The surface this nanobody covers, on a transglutaminase-like domain-containing protein from Enterococcus avium, spans several strands, their neighboring loops and an adjoining helix. It offers aromatic and aliphatic side chains to pack against, scattered charges, and backbone available for hydrogen bonds.

Target sequence: KEIEIIKRVFLYVRDQIDHSWDIQADEVTKTSVEVLRSGHGICYAKANLLTGLLRNVGIPTGYCYQKLRLFDDEEKRYCIHALNAVYFEILEKWVRIDARGNKPGINAQFFLDREQLAFEPNTNLGEQDYNVIFTRPNRETMLVLDKSKDALRM

Starting nanobody: QVQLQESGGGSVQAGGSLRLSCVASGSINSLFYDDWYRQAPGKQRELVAGIFSSGLTSYGDFVKGRFTISRDNAKNTVYLQMDSLKPEDTAVYYCAALYEGPDWPFIEYWGHGTQVTVSS

The predicted pose of the binder on its target:
């Protein structure tokens, strides 16, 4: 049943995969920028994993992105958060899901009739929800992921 | 340091066309997204169109097929072709671009804006 498969894979990726990466990132040399970069590197990896797992069982899955404000300062610096869109054949529509691990202040959930993502972009801060579904991961986010893996492994 | 410079604004009669250009110069790194915004007096700035580094585009609902965003990567230039212009399209049009910063994160740059005036 596609709904159960999608839900189980989502919960697995959201809840179970982050654990080892979060612990490892916390033990590496950290500045506030490095901590934030590592966290978003993990979401890029999780979006890739969720896509791979669902496509492997025939469920159309893609990538979505959000522009989020880093630090409330004058430099207006942003990060790009990655999440997924999944096609529910029974509903004949795409629904976005966000396998970013939950913690205080973040409560991503799986619903059929609405979205509850990890972040709600605030246009007053210059944040933006890019309402486009990509078939391939964004190259620039993959470069960030590769840099994050290198820092943790070195 | 990236600098954005718009051009191509001006006055046109309703039903006419304009092509806006926005050239990026300076220490250009990897692009994530270019977009155009507009702001009429007394109104909030609104997204007109965007184009990702992949070439995918998106448009604000009010565009209804009248505008086309495109990008020439070799020239670091984004364009907005505006056709079938209406008086309500009168606004200052701003380009913006999101580039990877030297260290991470991404940095958003803005142009100074170009005036578009559409007369009845």

All structures and outcomes here come from computation, not experiment. Residues are numbered sequentially along each chain, not by an antibody scheme. Each mutant of the binder is compared with the parent sequence, meaning the best design so far.

## Mutant 1: L56R/P105V

In the binder's CDR2 loop, Leu56 rests against target Val132 and Phe134, while Pro105 in CDR3 meets target Leu70 and Arg77. Computationally, the binder carrying L56R/P105V binds more favorably than the parent sequence, and both mutations are carried forward.

Arg56 keeps the leucine's contacts and adds a hydrogen bond to the backbone of target Ile133, while Val105 retains Leu70. Arginine plausibly suits this strand because its stem can pack while its tip donates a hydrogen bond, though neither mutation is tested alone.

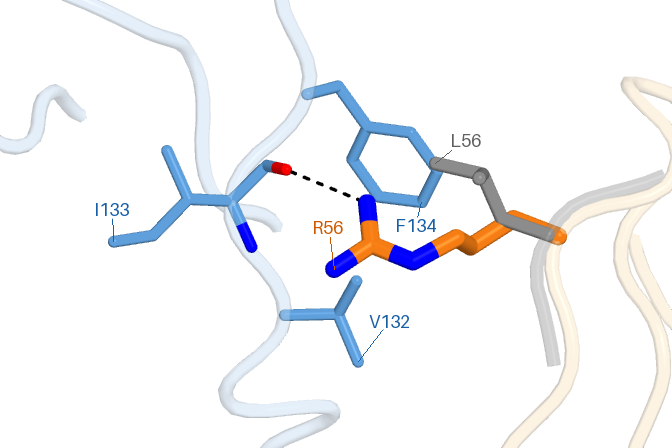
L56R beside target Val132, Ile133 and Phe134, with the old side chain gray, the new one orange and target residues blue. In every panel, a dashed line is a polar contact in that particular model; the text counts only contacts that most of the models share.

## Mutant 2: F106Y

Phe106 in CDR3 pairs its backbone with that of target Tyr78 and sets its ring against Ile80, Glu140 and Val144. The binder bearing F106Y is predicted to underperform the parent sequence by a wide margin.

No reliable binding pose emerges. The site may have little room for tyrosine's added hydroxyl.

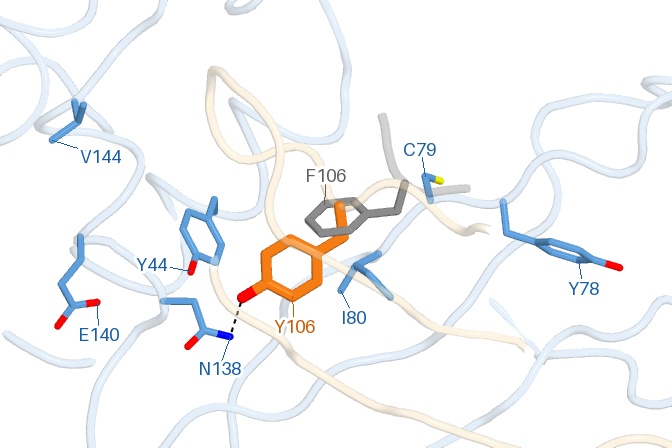
F106Y among target Tyr78, Ile80, Glu140 and Val144.

## Mutant 3: E108W

Binder Glu108 forms a salt bridge with target Lys67, shares a backbone hydrogen bond with Lys76 and leans on Tyr78. The likely effect of E108W is that predicted binding gets much weaker.

The mutant cannot be placed on the target with confidence. Losing the charge pair, adding a bulky ring, or both could be responsible.

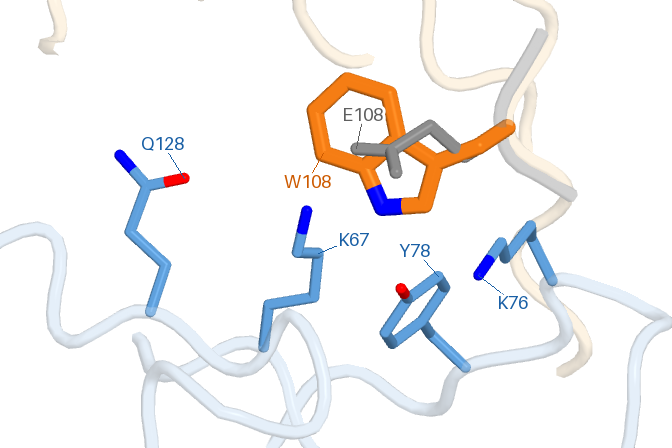
E108W laid onto the parent's pose, near target Lys67, Lys76 and Tyr78.

## Mutant 4: L31T/F32M

In CDR1, Leu31 only grazes target Glu140, whereas Phe32 nestles among target Tyr65, Ile80, Tyr130 and Asn138. Computationally, the L31T/F32M mutant binds far less favorably than the parent sequence.

Its pose is too uncertain to interpret. Flexible methionine may be a poor substitute for a flat ring among tyrosines, but L31T could share the blame.

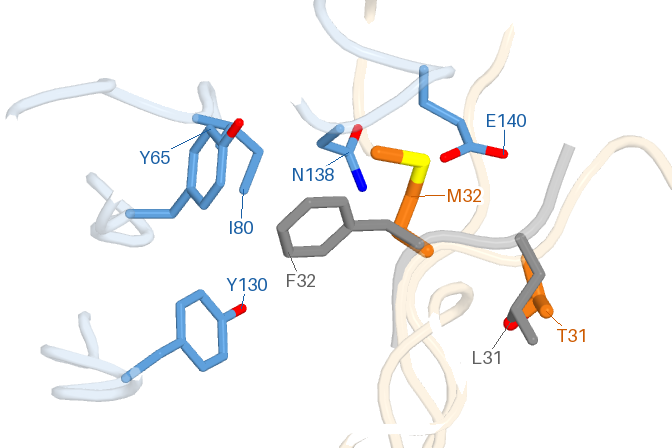
L31T/F32M laid onto the parent's pose, with target Tyr65, Ile80, Tyr130 and Glu140.

## Mutant 5: Y33I

Binder Tyr33 lies against target Tyr130. The binder bearing Y33I is predicted to outperform the parent sequence and takes its place.

Ile33 touches the same tyrosine, so the contacts do not explain the gain. A smaller side chain may simply fit more easily.

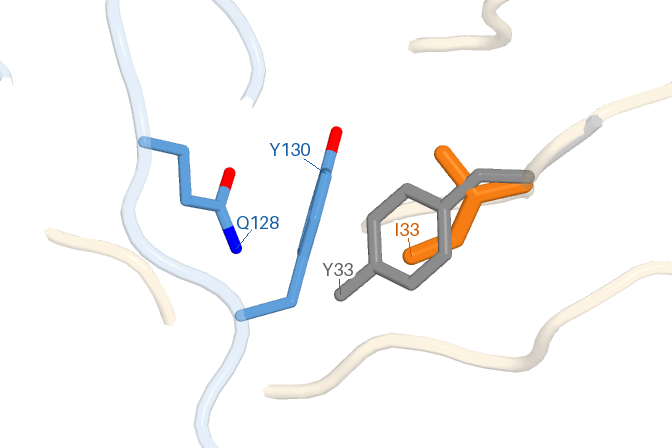
Y33I beside target Gln128 and Tyr130.

## Mutant 6: S58V/G101V

Binder Ser58 brushes target Val132, and binder Gly101 has no lasting contact. The expected effect of S58V/G101V is weaker binding.

Val58 now packs against target Val132, while Val101 finds no partner. Elsewhere, binder Tyr37 loses its hydrogen bond to target Gln128, and binder Glu100 its salt bridge to target Lys147. The new packing may not repay those polar losses.

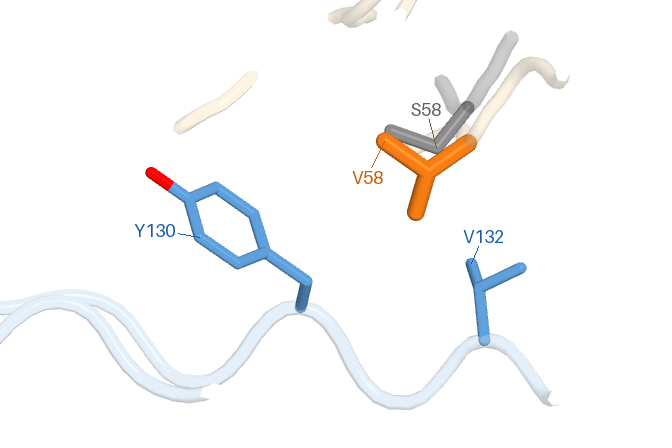
S58V beside target Tyr130 and Val132.

## Mutant 7: S54D/S58V/W104F

Binder Ser54 and Ser58 skim target Phe134 and Val132 respectively, while Trp104 in CDR3 contacts target Arg37, Leu70, Cys79 and Val144. Computationally, this triple mutant binds less favorably than the parent sequence.

Asp54 stays peripheral, Val58 meets target Val132, and Phe104 sits against target Leu36, Arg37 and Val144. Binder Tyr37 again loses its bond to target Gln128, possibly a cost of the shared S58V.

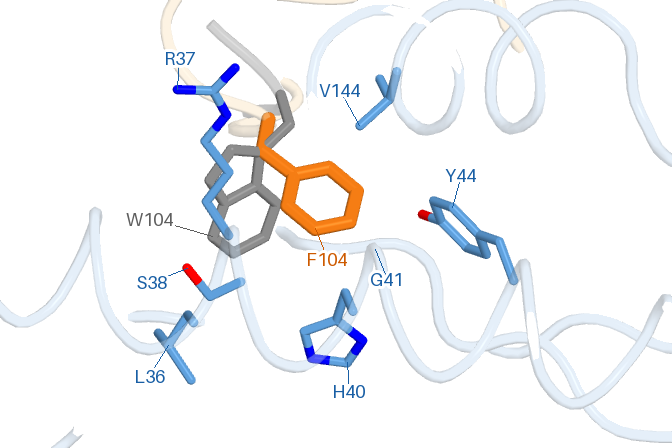
W104F near target Leu36, Arg37 and Val144.

## Mutant 8: T57I/E100L/W104F

Binder Thr57 scarcely reaches target Val132, Glu100 forms a salt bridge with target Lys147, and Trp104 touches target Arg37, Leu70, Cys79 and Val144. The binder bearing T57I/E100L/W104F is predicted to outperform the parent sequence, so all three mutations are kept.

Ile57 remains marginal, but the others settle on the target helix: Leu100 against Glu140, Leu143 and Val144, and Phe104 against Leu143, Val144 and Lys147. Jointly covering this hydrophobic patch probably outweighs the lost salt bridge, although no single mutation can be credited.

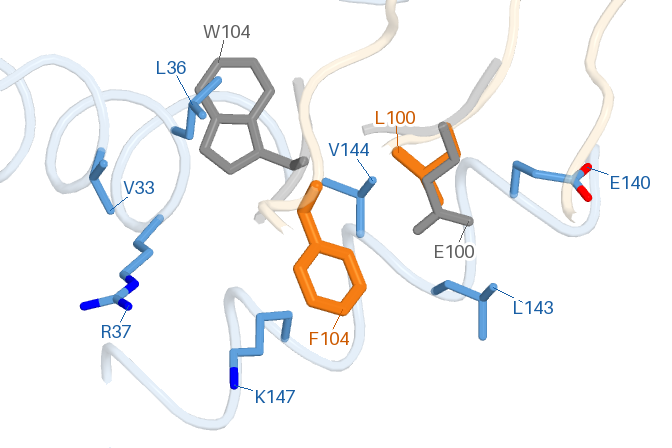
E100L/W104F with target Glu140, Leu143, Val144 and Lys147.

## Mutant 9: S30G/F106Y

Binder Ser30 grazes target Glu140, and binder Phe106 now packs against target Tyr78, Cys79, Ile80 and Glu140. S30G/F106Y is expected to weaken binding.

Tyr106 keeps the backbone bond to target Tyr78 but leaves Glu140, and binder Leu100 and Phe104 both lose target Leu143. The hydroxyl may be disturbing how CDR3 sits.

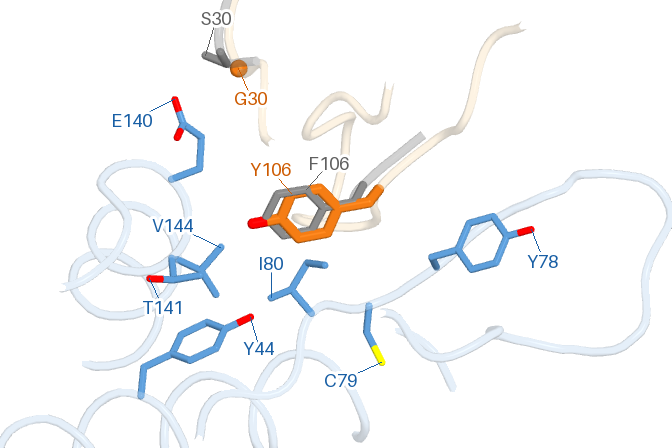
S30G/F106Y with target Tyr78, Cys79, Ile80 and Glu140.

## Mutant 10: F106L

Here leucine replaces binder Phe106, whose ring spans from the target's Tyr78 strand to Glu140 on the helix. Computationally, the F106L mutant binds less favorably than the parent sequence.

The pose shifts. Leu106 holds the strand but trades target Glu140 for Lys67, and binder Leu100 and Phe104 slip off target Leu143. This suggests that the ring's shape matters as well as its hydrophobicity.

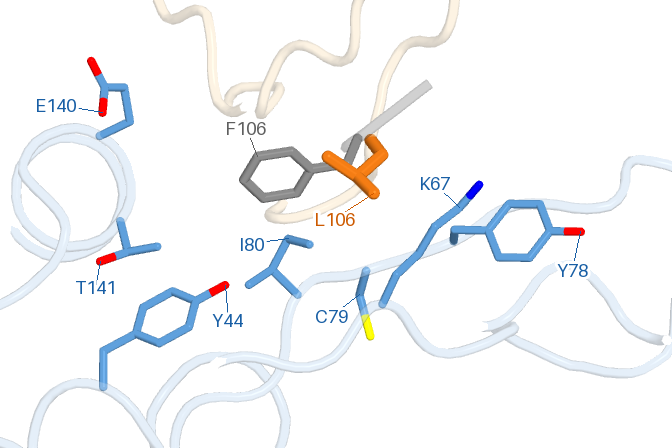
F106L among target Lys67, Tyr78, Ile80 and Glu140.

## Mutant 11: S54D

Binder Ser54 makes only glancing contact with target Phe134. The binder bearing S54D is predicted to perform like the parent sequence, which is retained.

Asp54 packs more fully against that ring, but a carboxylate probably gains little from a nonpolar neighbor.

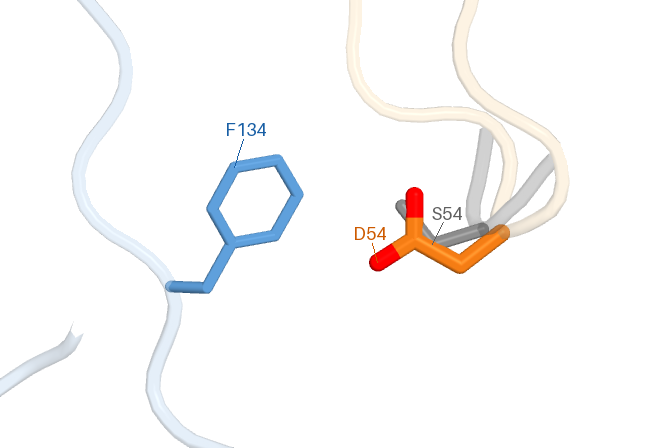
S54D beside target Phe134.

## Mutant 12: F106Y

F106Y returns alone in the updated parent sequence, where Phe106 touches target Tyr78, Cys79, Ile80 and Glu140. Its predicted effect is weaker binding.

Tyr106 preserves all these contacts and the backbone bond, so they offer no explanation. One possibility is the cost of burying a hydroxyl without a hydrogen-bond partner.

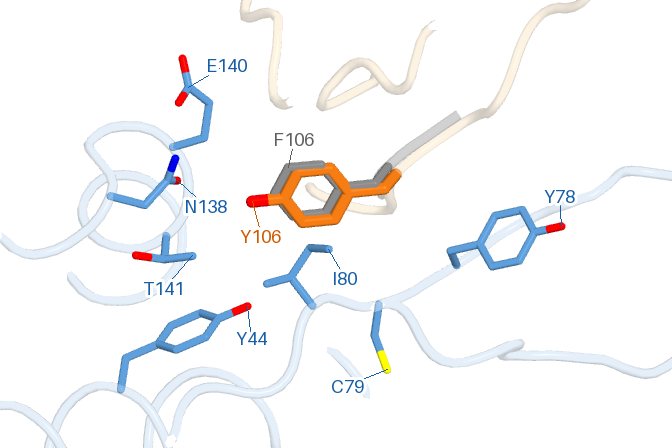
F106Y among target Tyr78, Cys79, Ile80 and Glu140.

## Mutant 13: N29E/F106Y

Binder Asn29 has no stable partner on the target, while Phe106 bridges its strand and helix. Computationally, the binder carrying N29E/F106Y binds less favorably than the parent sequence.

Glu29 stays free, and Tyr106 loses target Glu140. Given its effect alone, tyrosine is the likelier cause.

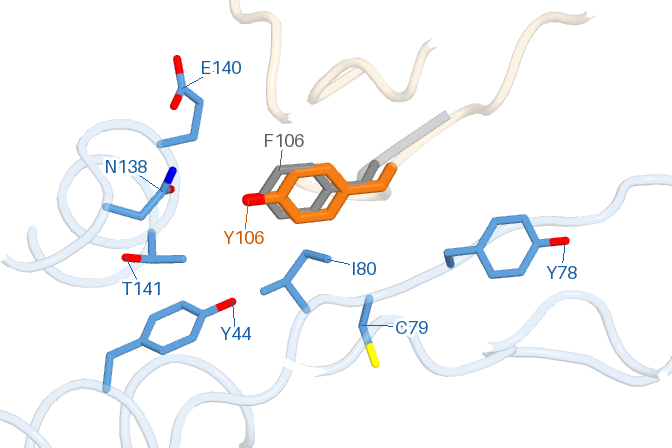
F106Y near target Tyr78, Ile80, Asn138 and Glu140.

## Mutant 14: I33N/F104Y

Binder Ile33 rests on target Tyr130, and binder Phe104 on target Leu143, Val144 and Lys147. The I33N/F104Y mutant is predicted to match the parent sequence and is not adopted.

Asn33 only brushes target Tyr130, while Tyr104 keeps the helix contacts. Unless the effects cancel, position 104 seems to tolerate a hydroxyl, and position 33 to need little packing.

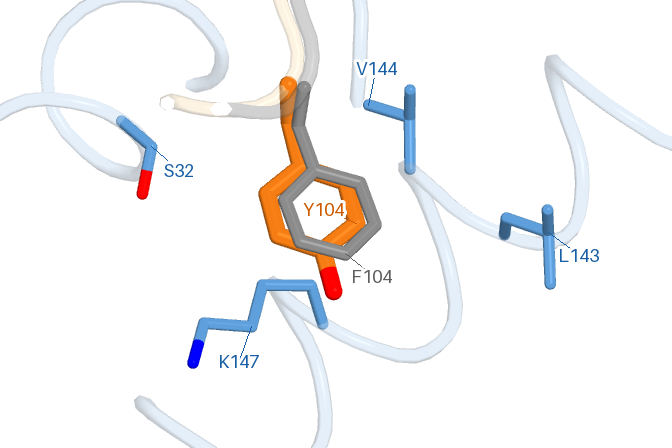
F104Y with target Leu143, Val144 and Lys147.

## Mutant 15: I57F/F106L

Binder Ile57 lies at the fringe of target Val132, and binder Phe106 between the target's Tyr78 strand and Glu140. The expected effect of I57F/F106L is that binding gets weaker.

Phe57 remains peripheral. As with F106L alone, the pose shifts, Leu106 exchanges target Glu140 for Lys67, and packing against target Leu143 is lost, which points to the leucine.

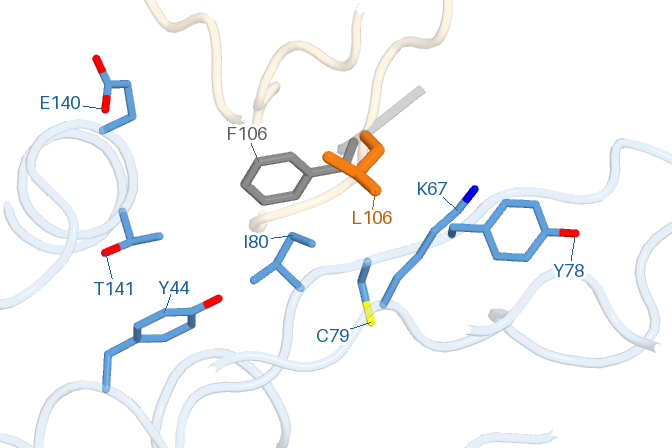
F106L near target Lys67, Tyr78, Cys79 and Ile80.

## Mutant 16: N29E/S58V/F106Y

On the binder, Asn29 has no steady contact, Ser58 skims target Val132, and Phe106 touches target Tyr78, Cys79, Ile80 and Glu140. Computationally, this mutant binds less favorably than the parent sequence.

Glu29 remains unengaged, Tyr106 keeps the ring's contacts, and Val58 packs against target Val132. That extra packing apparently cannot offset the tyrosine.

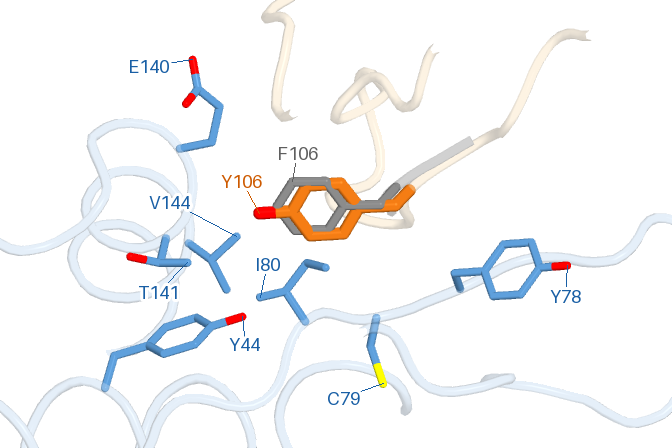
F106Y with target Tyr78, Ile80, Glu140 and Val144.

## Mutant 17: S30G/S54D/F106Y

Binder Ser30 and Ser54 lightly touch target Glu140 and Phe134 respectively, while binder Phe106 spans strand and helix. The binder bearing S30G/S54D/F106Y is predicted to underperform the parent sequence.

Gly30 stays marginal, Asp54 meets target Phe134, and Tyr106 leaves target Glu140. Binder Leu100 also loses target Leu143, and binder Glu108 its backbone bond to target Lys76. With S54D neutral alone, tyrosine is again the main suspect.

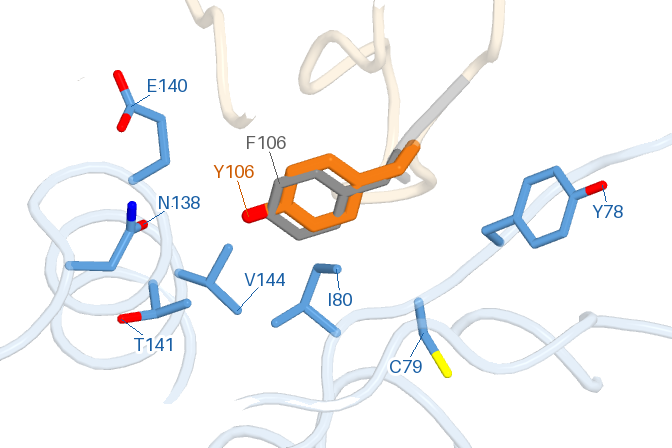
F106Y beside target Tyr78, Cys79, Glu140 and Thr141.

## Mutant 18: N29E

Asn29 in CDR1 makes no persistent contact with the target. With N29E, predicted binding gets neither stronger nor weaker, and the parent sequence stays.

Glu29 is equally detached, so its charge probably has nothing to act on.

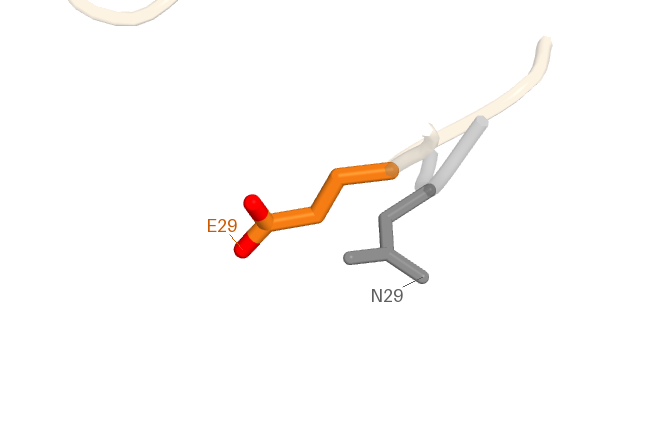
N29E, with no target residue close enough to draw.

## What this target wants

The best design overall is mutant 8, which carries Y33I/L56R/T57I/E100L/W104F/P105V. It has a confidently modelled interface and is predicted to bind far better than the starting nanobody.

Final sequence: QVQLQESGGGSVQAGGSLRLSCVASGSINSLFIDDWYRQAPGKQRELVAGIFSSGRISYGDFVKGRFTISRDNAKNTVYLQMDSLKPEDTAVYYCAALYLGPDFVFIEYWGHGTQVTVSS

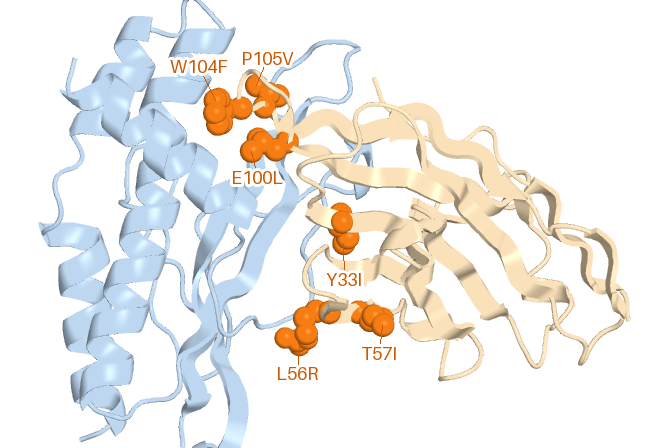
The final complex, with the target pale blue, the binder pale orange and side chains that differ from the start as orange spheres.

The predictions favor a CDR3 that holds both strand and helix. Binder Phe106 pairs its backbone with target Tyr78 while its ring reaches Glu140, and acidic binder Glu108 meets target Lys67. Leucine at binder position 100 and a phenyl ring at 104 together cover target Leu143 and Val144, with Val105 resting on target Leu70.

In the other binder loops, the favored design keeps aromatic Phe32 and Phe52 around target Tyr130 and has something smaller than tyrosine at 33. Arginine at 56 combines packing with a hydrogen bond to the target backbone.

The predictions argue against tyrosine or leucine at 106, tryptophan at 108 and the L31T/F32M pair. Every mutant containing S58V also fares worse, though that mutation is never tested alone. Adding an acidic side chain at the margins, at 29 or 54, brings no predicted gain.